# Design review of a minibinder against an NC10 rubrerythrin domain protein

The target was a rubrerythrin diiron-binding domain-containing protein from unclassified candidate division NC10.

Target sequence: MKTASPGSETEIILLAIAKEKLSFARLAAAAQACDNPKAKRLYNQLALDELKHLLTLVSLMDGLADDWLTRLDLTLPPADRPDTLPQTEEAILRSTTEEEELSKNFFGCLAQEVDRGELLDLLQTLRAEEEDHRTRLRSLLYGLEADRPVVAKWLRSIRRMIPAAHLH

Starting binder sequence: SEKESIRQLLRLMVRYVHSDSPEERARIARQIEAKIAEMEAAGITHPTFLDLKSIFYIRFDRALPEEAIEAAEA

All structures and effects on binding described here were computational predictions, not measurements.

## Trial 1: V17I+E66Y

The V17I+E66Y mutant was predicted to bind less avidly than the starting design, which remained the current lead. In binder helix 1, I17 reached target L55 but lost the backbone hydrogen bond that V17 made to target K52. In helix 3, E66 had formed a salt bridge with target R41, whereas the uncharged Y66 found no lasting partner. Either lost polar contact could have been responsible.

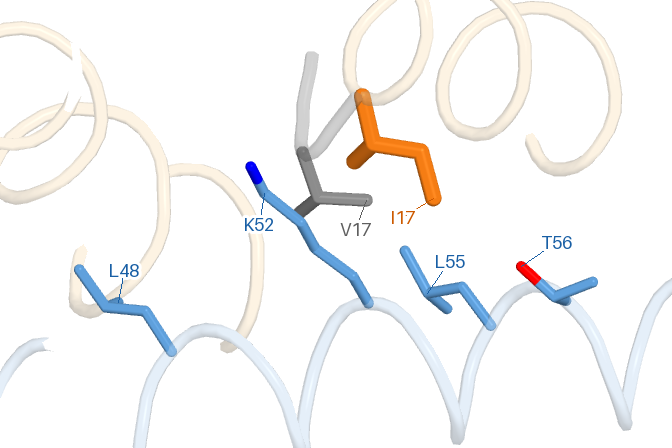
V17I near target L48, K52, L55 and T56, with the old side chain gray, the new one orange and target residues blue. These views use one predicted model apiece and draw its polar contacts as dashes; some don't hold up in repeat predictions, and the text doesn't count them.

## Trial 2: L52G+A63L

After L52G+A63L, the binder was expected to hold the target far more loosely than the current lead did, and the pair was dropped. In binder helix 3, L52 had rested against target L74, while A63 only grazed target N44. The variant could not be placed reliably, so its contacts were unknown. Glycine may have removed hydrophobic support and destabilized the helix, or leucine may have crowded position 63.

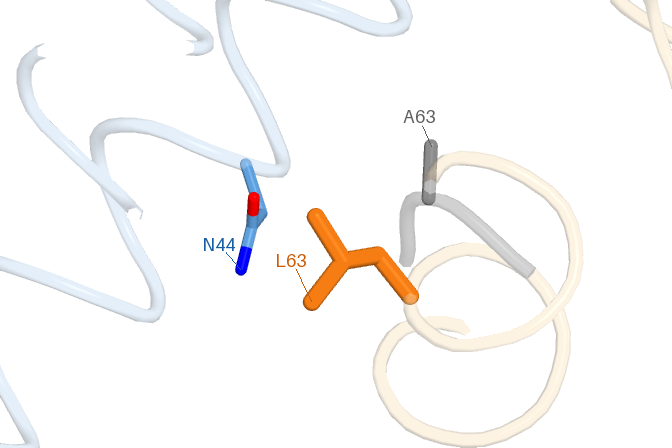
A63L beside target N44, with the variant laid onto the earlier design's pose.

## Trial 3: K3H+L52I

The predicted binding outcome for K3H+L52I was a loss against the current lead. In binder helix 1, K3 had touched target W68 and L69 and hydrogen-bonded to the backbone of D66; H3 kept only L69. Binder I52 merely brushed target L74, suggesting that a β-branched side chain fitted less well than leucine. Both sites lost contact, and neither mutation was kept.

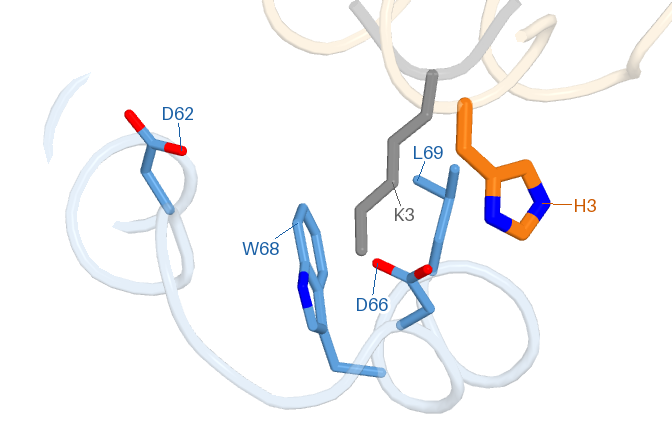
K3H with target D62, D66, W68 and L69.

## Trial 4: H46W

H46W reduced predicted binding relative to the current lead and was discarded. This binder loop position lay against target L69 with either side chain. Binder T48 even gained contact with target W68 and a hydrogen bond to the L69 backbone, and binder D51 bonded to the backbone of target T75. The contacts did not explain the loss.

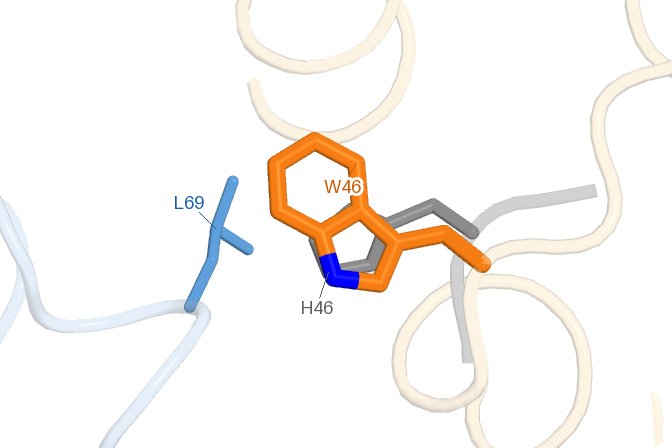
H46W beside target L69.

## Trial 5: E67Q

There was reason to expect that E67Q left binding about the same, and the current lead stayed. Neither glutamate nor glutamine at this helix 3 position engaged the target consistently, which probably explained why removing the charge mattered little. Binder D51 again gained a hydrogen bond to the backbone of target T75, without evident benefit.

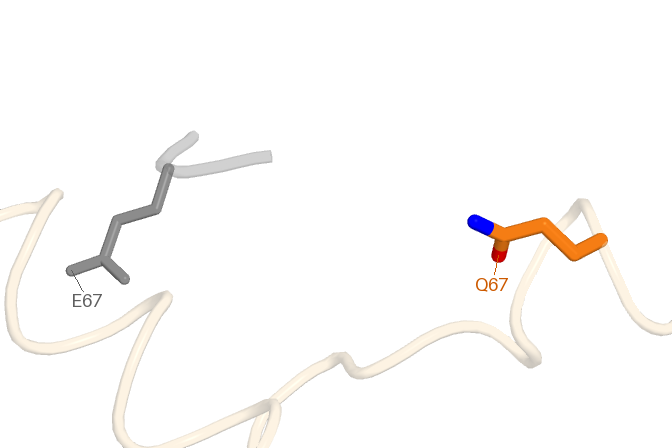
E67Q, with the old binder laid onto the new pose and no target residue close enough to draw.

## Trial 6: L10M+L52V+P65M

Modeling suggested that, upon L10M+L52V+P65M, the binder lost affinity, so the current lead stood. In binder helix 1, L10 had nestled among target L55, V58 and S59, but the more flexible methionine retained only V58. The shorter V52 hardly reached target L74, and M65 in helix 3 lost proline's faint contact with target N44. Binder K3 also parted from target W68. Thinner packing was a plausible cause, though no single mutation could be blamed.

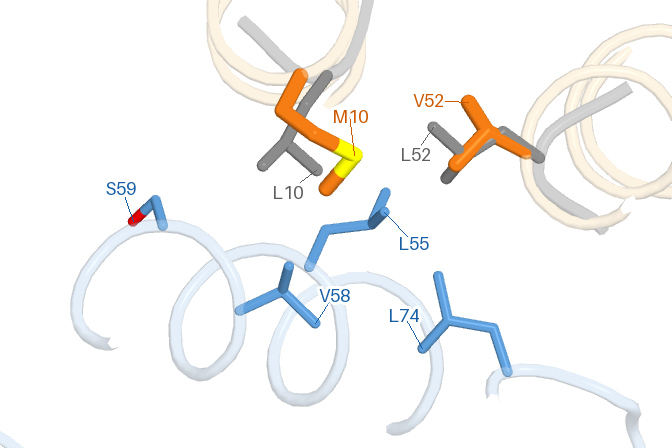
L10M and L52V with target L55, V58, S59 and L74.

## Trial 7: P65E

The P65E mutant was predicted to bind much as the current lead did and was not adopted. Binder P65 had only skimmed target N44, and glutamate made no persistent contact, suggesting a peripheral position. New contacts from binder D51 to the target T75 backbone and from binder R59 to target L51 brought no clear advantage.

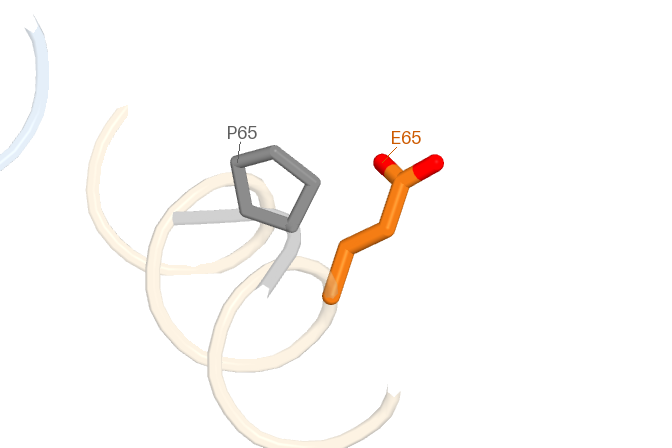
P65E, with the old binder laid onto the new pose and no target residue near enough to show.

## Trial 8: R59Y

After R59Y, the modeled binder held the target more tightly, and this variant became the current lead. In binder helix 3, R59 had lain against target F24 and L76; tyrosine kept both and added L51. An aromatic ring probably suited this hydrophobic patch better than a charged side chain. Elsewhere, binder L10 reached target W68, and binder D51 bonded to the target T75 backbone.

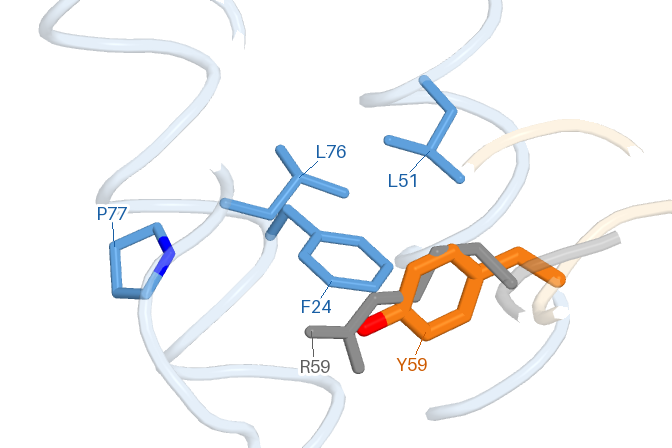
R59Y among target F24, L51, L76 and P77.

## Trial 9: T48S

For T48S, the computed binding outcome was a loss against the current lead, so threonine stayed. In binder helix 3, T48 had leaned on target L69, whereas serine made only glancing contact with L69 and L74. Serine keeps the hydroxyl but lacks the methyl group, so the position appeared to need nonpolar bulk.

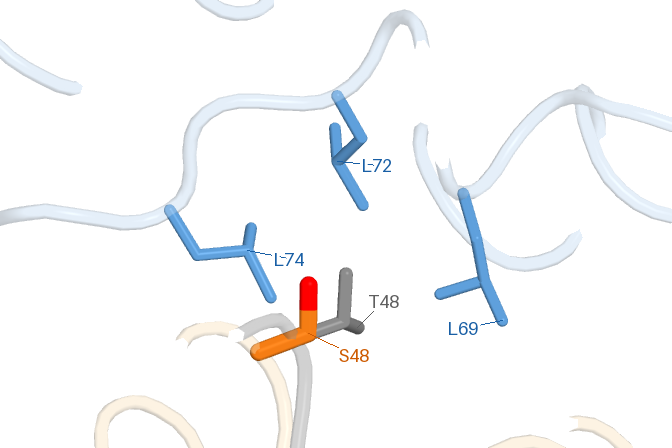
T48S with target L69, L72 and L74.

## Trial 10: R7E+V14I

R7E+V14I sharply reduced predicted binding relative to the current lead and was rejected. In binder helix 1, R7 had formed a salt bridge with target D62; E7 lost it and only grazed target W68 and L69. Binder I14 kept valine's contact with target L55 and added S59, which binder L10 gave up. Charge reversal near an aspartate seemed the likelier cause, but it was not tested alone.

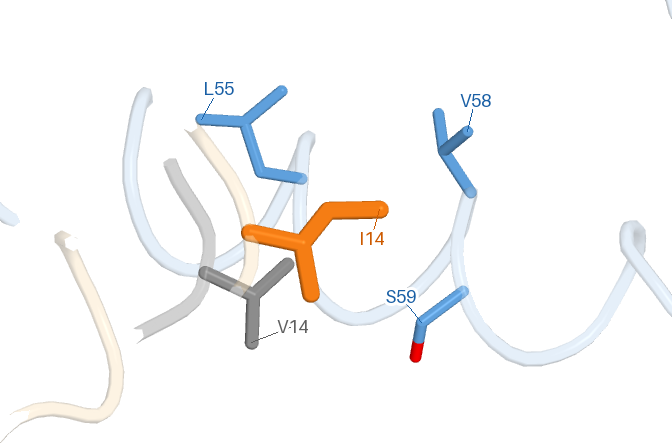
V14I with target L55, V58 and S59.

## Trial 11: I69V

I69V was expected to make binding neither appreciably stronger nor weaker, and the current lead was unchanged. In this design, neither isoleucine nor valine at binder position 69, in helix 3, maintained contact with the target, so the smaller side chain presumably cost little.

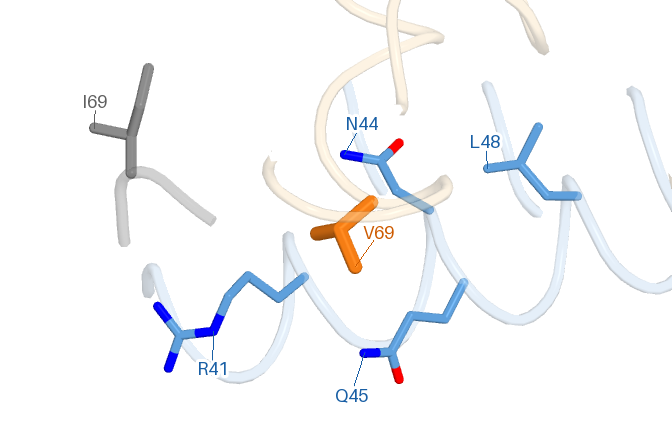
I69V with target R41, N44, Q45 and L48, the old binder laid onto the new pose.

## Trial 12: K3E+I55L

Modeling suggested that, with K3E+I55L, the binder gained affinity, and both mutations joined R59Y in the current lead. Binder E3 traded lysine's hydrogen bond to the target D66 backbone for one to W68 and kept contact with L69, despite lying near the like-charged D62. In helix 3, binder I55 had touched only target L76, while leucine also reached L54 and L74, perhaps because its branching fitted this hydrophobic surface better.

The surrounding contacts shifted too. Binder Y59 left target F24 and L76 for L48, binder R62 picked up target F24, and binder V17 reached target L55. Binder D51 lost its bond to the target T75 backbone. The gain could not be assigned to either mutation alone.

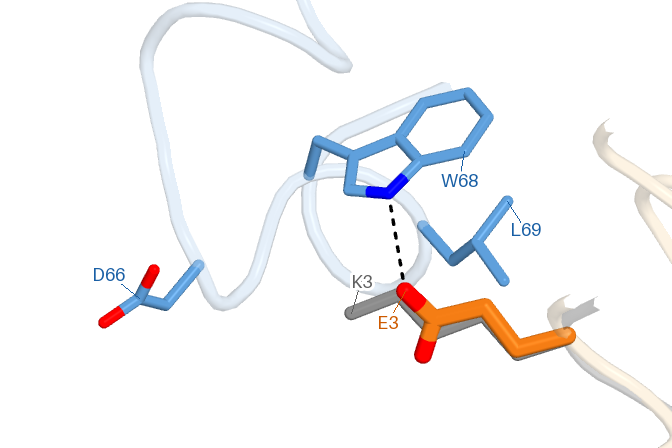
K3E with target D66, W68 and L69.

## Trial 13: V17A+T48I+I69V

The V17A+T48I+I69V mutant was predicted to bind far less avidly than the current lead and was set aside. Binder A17 kept target K52 but lost L55, while binder I48 extended from target L69 to L72 and L74. Binder I69 had by now come to touch target R41, a contact valine lost, so its earlier neutrality might not have held.

Binder H18 also lost its hydrogen bond to target T56, and binder L55 separated from target L54 and L74. These losses apparently outweighed the new contacts, including those of binder Y59 with target F24 and L76 and of binder F60 with target L51.

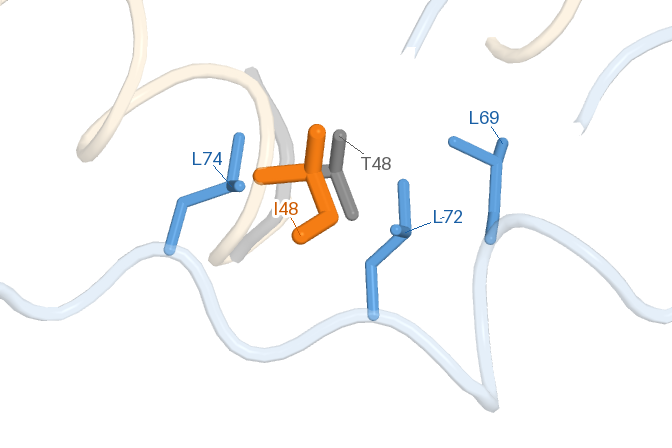
T48I with target L69, L72 and L74.

## Trial 14: T48I+F60R+D61G

After T48I+F60R+D61G, the binder was expected to grip the target more tightly, and all three mutations entered the current lead. Binder I48 again spanned target L69, L72 and L74, where threonine had met only L69. Helix 3 positions 60 and 61 had no stable target contact in either design, and binder D51 no longer sat near the like-charged target D73.

Added hydrophobic bulk at position 48 was a plausible explanation, consistent with T48S, although T48I was never isolated. That reading pointed to V17A, I69V or both as the source of trial 13's loss.

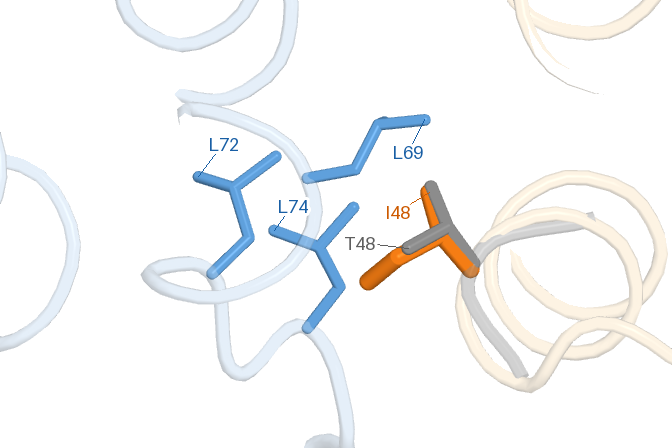
T48I beside target L69, L72 and L74.

## Trial 15: R7Y+E66F+E70M

The predicted binding outcome for R7Y+E66F+E70M was a large loss, and the current lead stood. Binder Y7 touched target D62 and hydrogen-bonded to W68 but could not replace arginine's salt bridge, and binder E3 and L10 lost their contacts with target W68. Binder F66 still touched target Q45 but forfeited the hydrogen bond to it and the salt bridge to R41. In helix 3, M70 lost glutamate's marginal contact with target R41. Removing these charge pairs probably accounted for much of the decline.

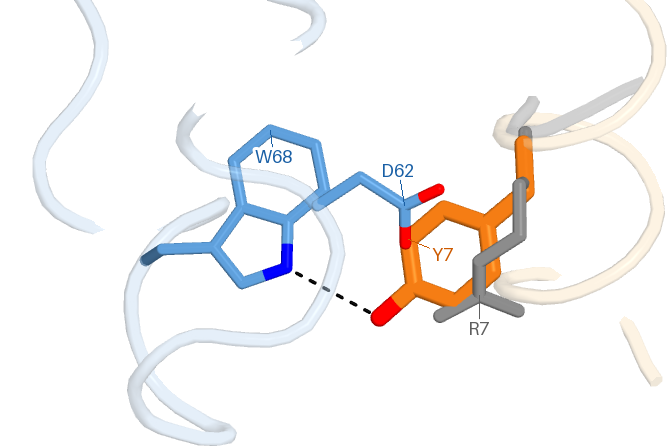
R7Y with target D62 and W68.

## Final design: K3E+T48I+I55L+R59Y+F60R+D61G

The best design came from trial 14. It was predicted to bind far better than the starting design, and its interface was modeled with confidence.

Final binder sequence: SEEESIRQLLRLMVRYVHSDSPEERARIARQIEAKIAEMEAAGITHPIFLDLKSLFYIYRGRALPEEAIEAAEA

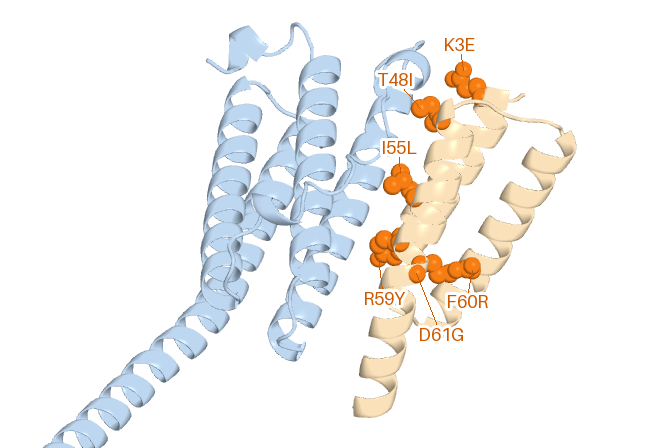
The final complex, with the target pale blue, the binder pale orange and side chains that differ from the start as orange spheres.

## What the predictions favored

The predictions favored hydrophobic side chains against the target's leucine-rich surface. In binder helix 1, L10 met target V58, S59 and W68, while M13, V14 and V17 gathered around target L55. In binder helix 3, I48, L52 and L55 together covered target L54, L69, L72, L74 and L76. Tyrosine at binder position 59, which ended up against target L48 and L51, was the only gain traced to a single mutation.

Around that core, the favored designs kept complementary polar groups: positive binder R7 for target D62, negative binder E66 for target R41, and hydrogen bonds from binder H18 to target T56 and, latterly, from binder E3 to target W68.

The clearest mutations to avoid were T48S and H46W, each unfavorable alone. Every variant that replaced binder R7, L10, V17, L52 or E66 also lost predicted affinity, although always alongside other mutations. Overall, the models favored filling out the hydrophobic contacts while leaving the salt bridges intact.